Designing a nanobody against a molybdopterin synthase sulfur carrier subunit

The surface this nanobody covers is a stretch of strands and adjoining loops, where aromatic and leucine side chains lie among polar ones. It belongs to the sulfur carrier subunit of molybdopterin synthase from Planctomycetota. All structures and binding outcomes here are computed by a model, not measured.

Target sequence: MIRVEFYGIARARAGVAQVDIEAATLGAAVNLLGQKFPDLASECFQGQQLRSGYLANINGQQFTTDASHQLLDGDNLLILSADAGG

Starting nanobody: QVQLVESGGGLVQAGGSLRLSCTASGRTSSILIMAWFRQAPGKERDRVSAIIVIIGRTWYHDSVKGRFTISRDNAKNTVYLQMNSLKPEDTAVYYCAAANGGSFGSEEDYDYWGQGTQVTVSS

Numbering runs sequentially along each chain rather than by an antibody scheme. Each step edits the incumbent, the best design so far, and is judged against it. Edited residues always belong to the binder.

Give me a call on Ile55 to Ser, in CDR2: keep, cut, or indifferent?

Prediction: cut; binding worsens. Ile55 rests against the target's Tyr7 and Leu80, and with serine the model cannot place the binder reliably. A small hydroxyl side chain is probably a poor cover for those hydrophobic residues.

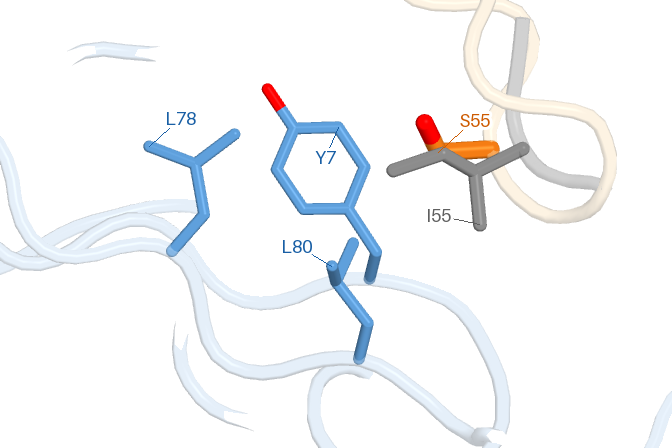
Ile55 to Ser near target Tyr7, Leu78 and Leu80, with the old side chain gray, the new one orange and target residues blue. In every panel, a dashed line is a polar contact in that particular model; the text counts only contacts that most of the models share.

Is Ile52 to Thr with Ile55 to Gln, both in CDR2, an upgrade or a downgrade?

Prediction: a downgrade. Ile52 lies against target Phe63, and Ile55 against target Tyr7 and Leu80. Both hydrophobic contacts now fall to polar side chains, which may be why no dependable pose emerges, though the blame cannot be divided.

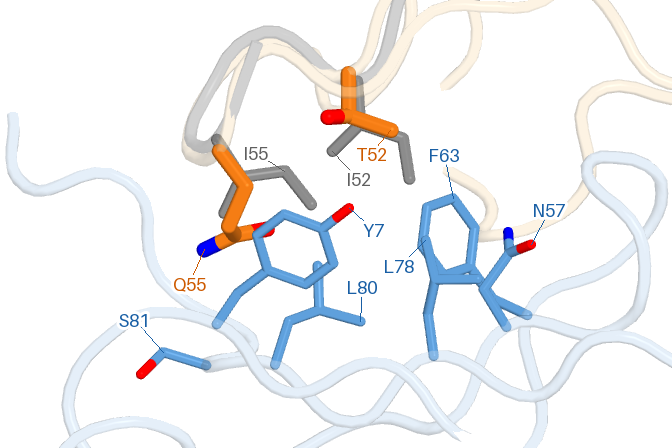
Ile52 to Thr and Ile55 to Gln, laid onto the incumbent's pose near target Tyr7, Phe63 and Leu80.

Evaluate Leu32 to Tyr in CDR1 with Ile54 to Leu in CDR2: better binder, worse binder, or equivalent?

Prediction: worse binder. Leu32 meets target Phe63, while Ile54 meets target Asp83 and Ala84. The variant's placement is uncertain, so its contacts cannot tell us whether the rigid ring or the shifted branch is responsible.

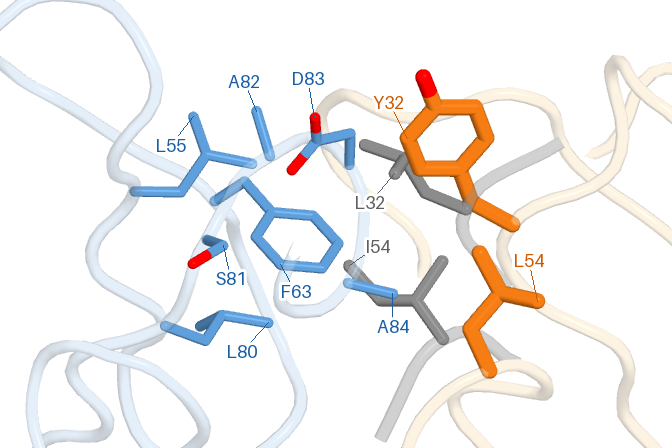
Leu32 to Tyr and Ile54 to Leu near target Phe63, Asp83 and Ala84.

What is the call on Phe104 to Trp, in CDR3: keep, cut, or indifferent?

Prediction: cut; binding weakens. Phe104 lies across target Asn57 and the run from Gly60 to Phe63, with a backbone-to-backbone hydrogen bond to Gln61. Tryptophan leaves the docking unresolved, perhaps because its double ring is too large for the space.

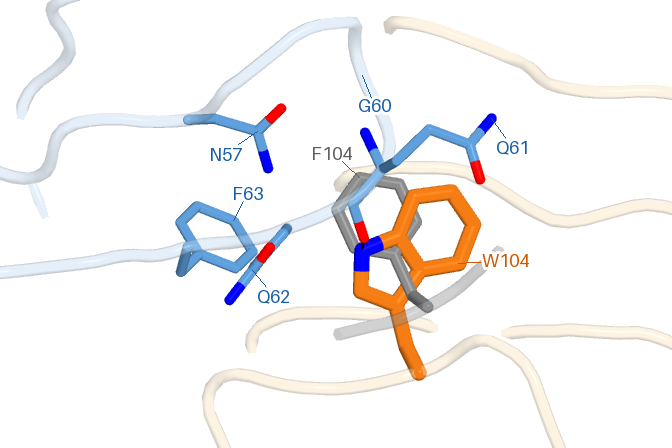
Phe104 to Trp near target Asn57, Gly60, Gln61, Gln62 and Phe63.

For binding, is Ile54 to Tyr in CDR2 with Gly105 to Gln in CDR3 an upgrade or a downgrade?

Prediction: an upgrade. Gly105 only grazes target Gln61, whereas glutamine has a side chain to lay against it. Tyr54 retains the contact with target Ala84 but gives up Asp83, and the binder's Ile55 loses target Leu80. The added reach at 105 may explain the gain, but neither edit is tested alone. Both enter the incumbent.

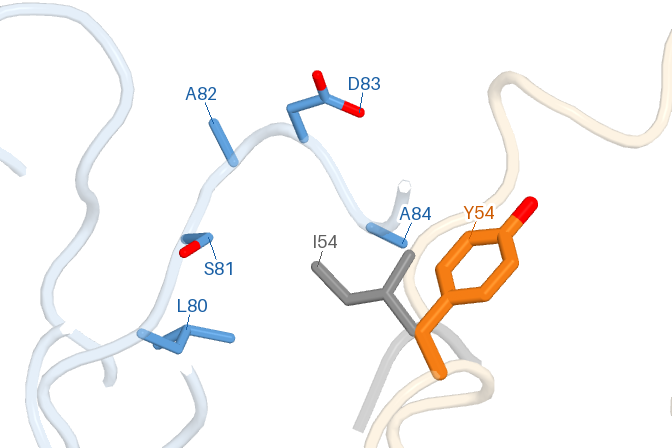
Ile54 to Tyr near target Leu80, Ser81, Asp83 and Ala84.

Evaluate Leu32 to Thr in CDR1 with Ser103 to Gly in CDR3: better, worse, or equivalent?

Prediction: a much worse binder. Leu32 sits against target Phe63, and Ser103 brushes target Gln61 and Gln62. The model finds no convincing arrangement for the variant. Threonine may be too short to reach the ring, and glycine may loosen CDR3.

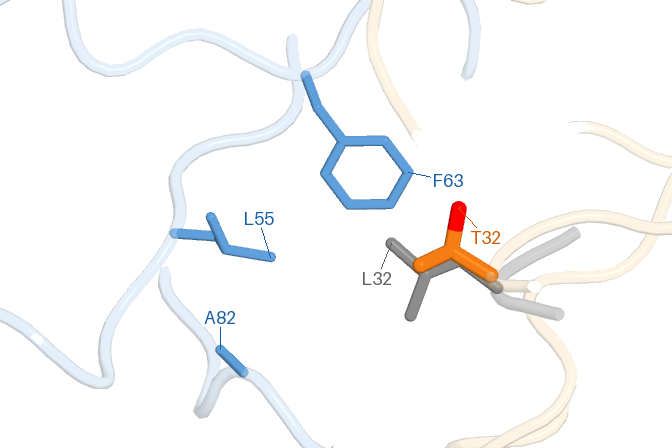
Leu32 to Thr near target Leu55, Phe63 and Ala82.

Your call on Ser103 to Asp with Phe104 to Tyr, both in CDR3: keep, cut, or indifferent?

Prediction: cut; binding worsens. Asp103 presses against target Gln62, which serine only skims. Tyr104 keeps the phenylalanine's contacts and adds hydrogen bonds to target Asn57 and the backbone of Gly60 and Gln61.

Elsewhere, the binder's Ile33 and Ile55 pick up target Phe63 and Leu80, respectively. But framework Arg47 trades its hydrogen bond to the target's Gly60 backbone for one to Gln61, and CDR2's Trp59 leaves target Asn59 and Gly60. Disturbing that loop may cost more than the new bonds return.

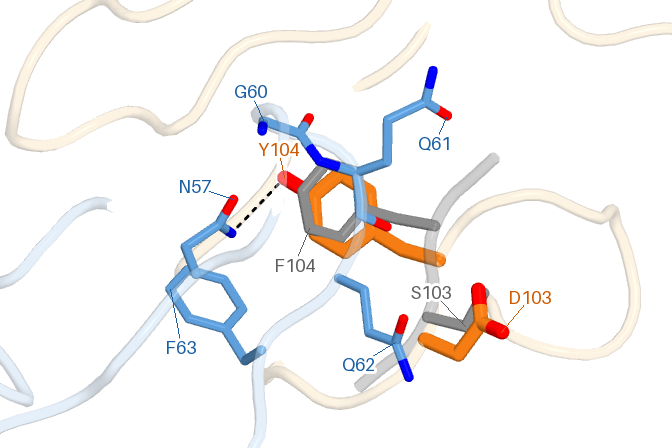
Ser103 to Asp and Phe104 to Tyr near target Asn57, Gly60, Gln61 and Gln62.

Is Tyr54 to Leu with Ile55 to Tyr, both in CDR2, an upgrade or a downgrade?

Prediction: neither; a sideways move. Position 54 shifts from target Ala84 to Asp83. Tyr55 keeps isoleucine's contact with target Tyr7 and also reaches Gly8 and Leu80. A ring seems acceptable on this hydrophobic patch, although the edits could be offsetting each other. The incumbent stays.

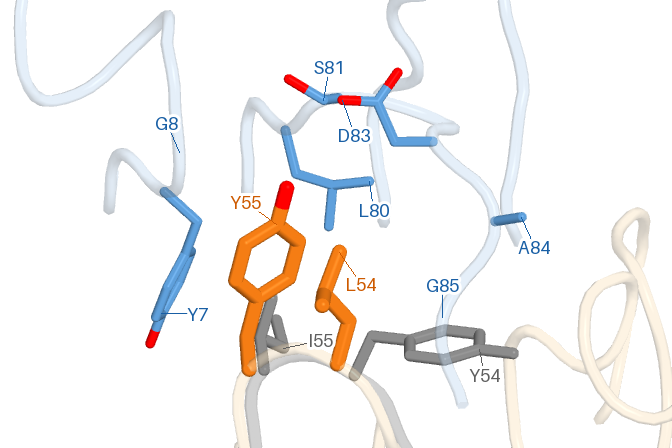
Tyr54 to Leu and Ile55 to Tyr near target Tyr7, Gly8, Leu80, Asp83 and Ala84.

Evaluate Ser103 to Asp on its own: better binder, worse binder, or equivalent?

Prediction: a far worse binder. Serine makes only glancing contact with target Gln61 and Gln62, yet aspartate leaves the model unsure where the binder sits. A charge may be awkward so near the backbone pairing between CDR3 and the target. The milder loss alongside Tyr104 suggests that the tyrosine partly compensates.

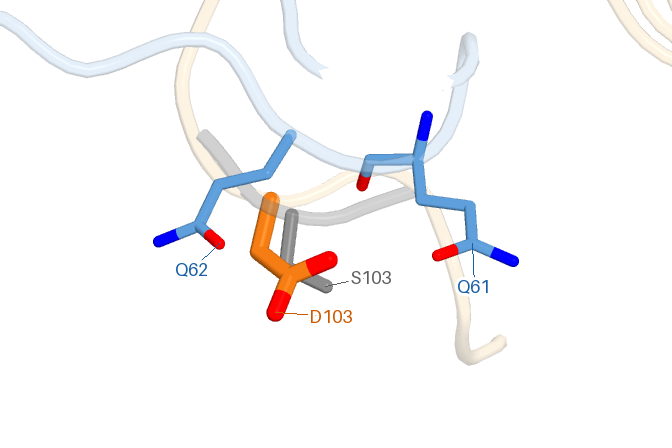
Ser103 to Asp near target Gln61 and Gln62.

Give me a call on Trp59 to Met in CDR2 with Gly101 to Met in CDR3: keep, cut, or indifferent?

Prediction: cut; binding worsens sharply. Trp59 spans target Asn59, Gly60 and Leu78, while Gly101 just skirts target Phe63. No reliable complex results. Losing the broad ring could be the cause, as could crowding a spot that has held only glycine.

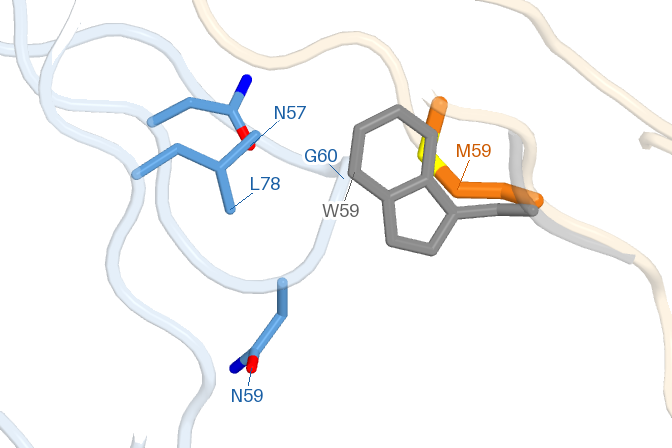
Trp59 to Met, laid onto the incumbent's pose near target Asn59, Gly60 and Leu78.

For binding, is Leu32 to Arg, in CDR1, an upgrade or a downgrade?

Prediction: an upgrade. Arginine preserves leucine's contact with target Phe63 and adds a hydrogen bond to the backbone of target Ala82. Its flexible carbon chain can plausibly cover the ring while the tip finds a polar partner, a combination that short threonine and rigid tyrosine may not manage. Arg32 joins the incumbent.

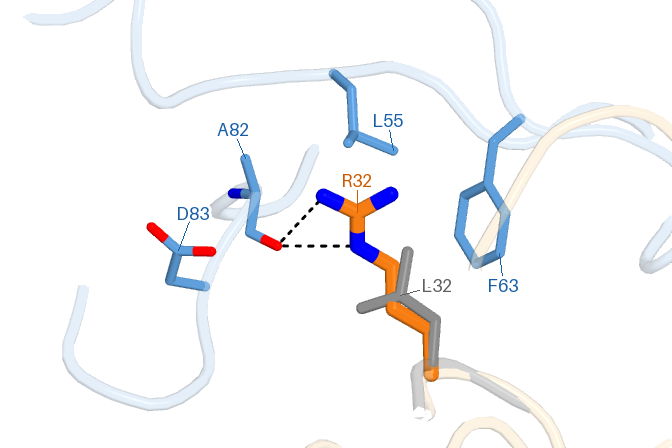
Leu32 to Arg near target Leu55, Phe63 and Ala82.

Evaluate Ala99 to Ser, in CDR3: better, worse, or equivalent?

Prediction: worse binder. Neither side chain makes lasting contact with the target. The binder's Ile52 loses a contact with target Leu80, which hints at an indirect shift, but the contacts do not otherwise explain the result.

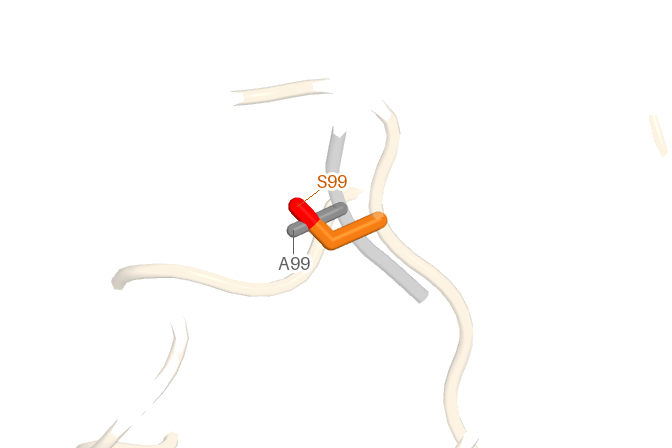
Ala99 to Ser, with no target residue close enough to draw.

What is the call on Gly102 to Met with Phe104 to Val, both in CDR3: keep, cut, or indifferent?

Prediction: keep; binding improves. Gly102 offers only a backbone-to-backbone hydrogen bond with target Phe63. Methionine preserves it, adds a backbone hydrogen bond to target Gln62, and nestles against Leu55, Phe63 and Thr64. Val104 covers less than phenylalanine, but holds its backbone bond to target Gln61 and still touches Gln61 and Phe63.

Meanwhile, Arg32 gains target Leu55 and drops its bond to Ala82, and Tyr54 loses contacts it has been making with target Leu80 and the Ser81 backbone. New hydrophobic burial at 102 is a plausible source of the gain, but the edits are untested separately. Both are carried forward.

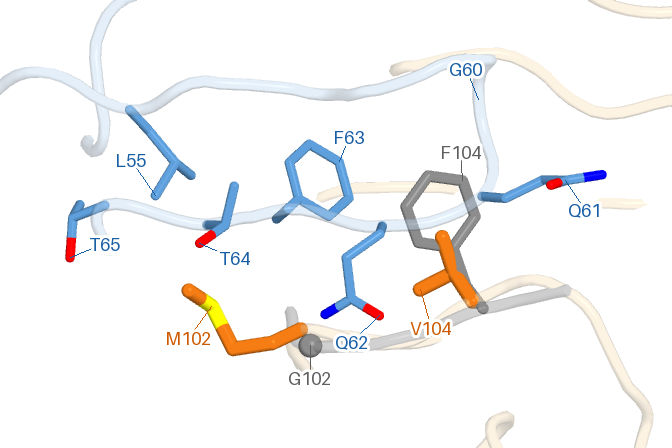
Gly102 to Met and Phe104 to Val near target Leu55, Gln61, Gln62, Phe63 and Thr64.

Is Ile55 to Pro, in CDR2, an upgrade or a downgrade?

Prediction: a large downgrade. Isoleucine leans on target Tyr7, and with proline the model cannot settle on a binding mode. Proline has little reach and constrains the backbone, so it may both uncover Tyr7 and distort the loop.

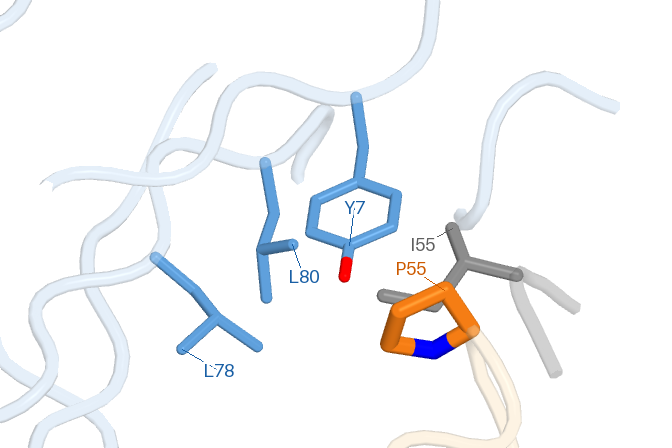
Ile55 to Pro near target Tyr7, Leu78 and Leu80.

Evaluate Tyr54 to Arg in CDR2 with Ser103 to Tyr in CDR3: better, worse, or equivalent?

Prediction: a much worse binder. Tyr54 rests on target Ala84, whereas arginine only skims Ser81, Ala82 and Asp83, forming no salt bridge. Tyr103 makes firmer contact with target Gln62 than serine does, but Met102 loses its backbone bond to that residue. Arg32 also leaves target Leu55, and Arg47 releases target Gly60. The pair appears to unsettle the wider interface.

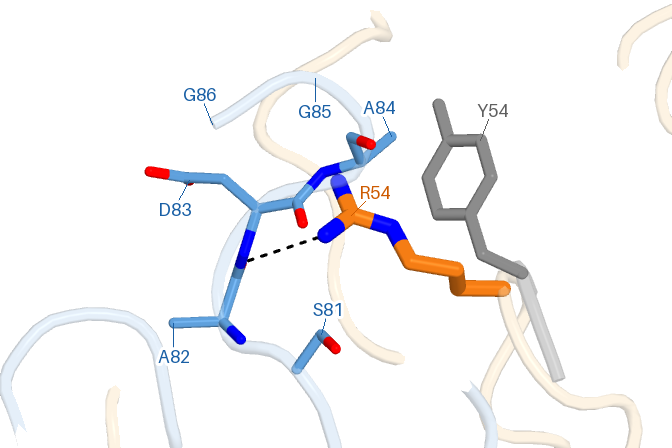
Tyr54 to Arg near target Ser81, Ala82, Asp83 and Ala84.

Your call on Ile52 to Trp, in CDR2: keep, cut, or indifferent?

Prediction: cut; binding falls steeply. Ile52 fits against target Phe63, and the tryptophan variant has no trustworthy pose. The bulky ring probably overfills a space suited to a compact hydrophobic side chain.

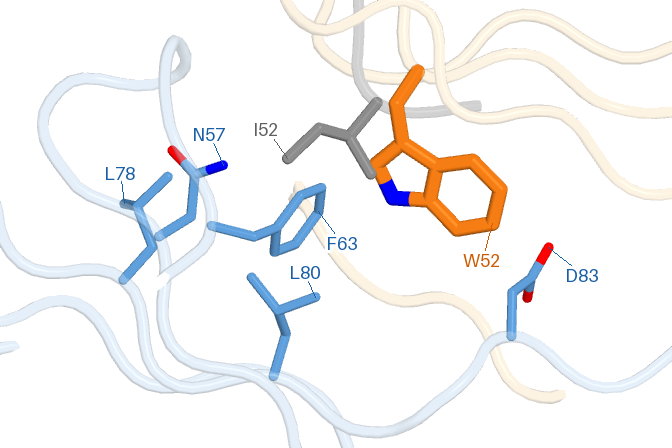
Ile52 to Trp near target Asn57, Phe63, Leu78 and Leu80.

On the present incumbent, is Ala99 to Ser in CDR3 an upgrade or a downgrade?

Prediction: an upgrade. Position 99 again has no steady contact with the target, but the binder's Ile33 gains one with target Phe63. The same edit is predicted to hurt before Met102 and Val104 arrive, so its effect may depend on the shape of the surrounding loop. Ser99 is kept.

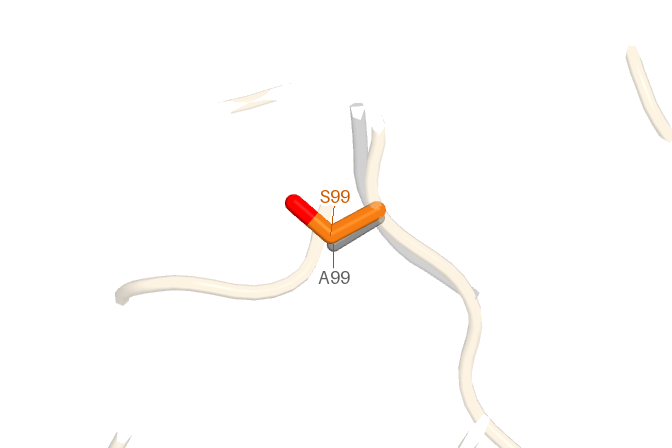
Ala99 to Ser, with no target residue near enough to show.

That incumbent is the best design overall, with a confidently modelled interface and far better predicted binding than the start. It carries Arg32, Tyr54, Ser99, Met102, Val104 and Gln105.

Final nanobody: QVQLVESGGGLVQAGGSLRLSCTASGRTSSIRIMAWFRQAPGKERDRVSAIIVYIGRTWYHDSVKGRFTISRDNAKNTVYLQMNSLKPEDTAVYYCAASNGMSVQSEEDYDYWGQGTQVTVSS

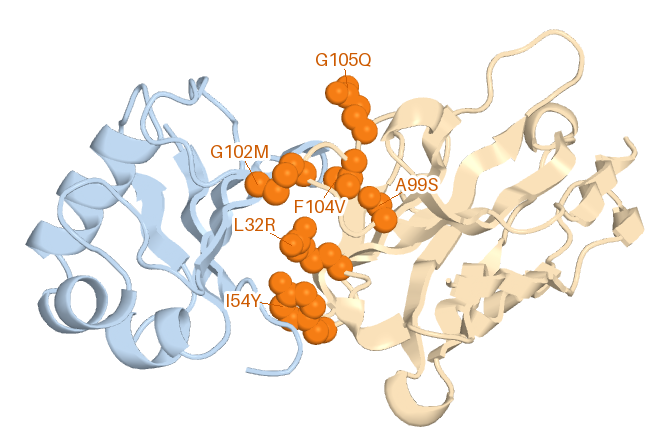
The final complex, with the target pale blue, the binder pale orange and side chains that differ from the start as orange spheres.

What does this target want from a binder? The predictions favor surrounding its Phe63 with aliphatic carbon, supplied by the binder's Arg32, Ile33, Ile52, Met102 and Val104. Long, flexible side chains suit 32 and 102, where they also reach target Leu55, while 52 suits a compact one. The backbone at 102 and 104 pairs with target Phe63 and Gln61, and Gln105 lies alongside Gln61.

In CDR2, the predictions favor a sizeable hydrophobic residue at 55 to cover target Tyr7. The best design also has Tyr54 against target Leu80, Ser81 and Ala84, hydrogen bonding to the Ser81 backbone, and Trp59 over target Asn59, Gly60 and Leu78. Arg57's salt bridge to target Glu5 and Arg47's bond to the target's Gly60 backbone appear at both start and finish, though neither arginine is ever edited.

The predictions disfavor tryptophan at 52 or 104, serine or proline at 55, and aspartate at 103. Every variant that replaces Ser103 fares worse, although only aspartate is tested alone. Serine at 99 is favored only once Met102 and Val104 are in place, so an edit away from the contact surface is worth retesting when its neighbours change.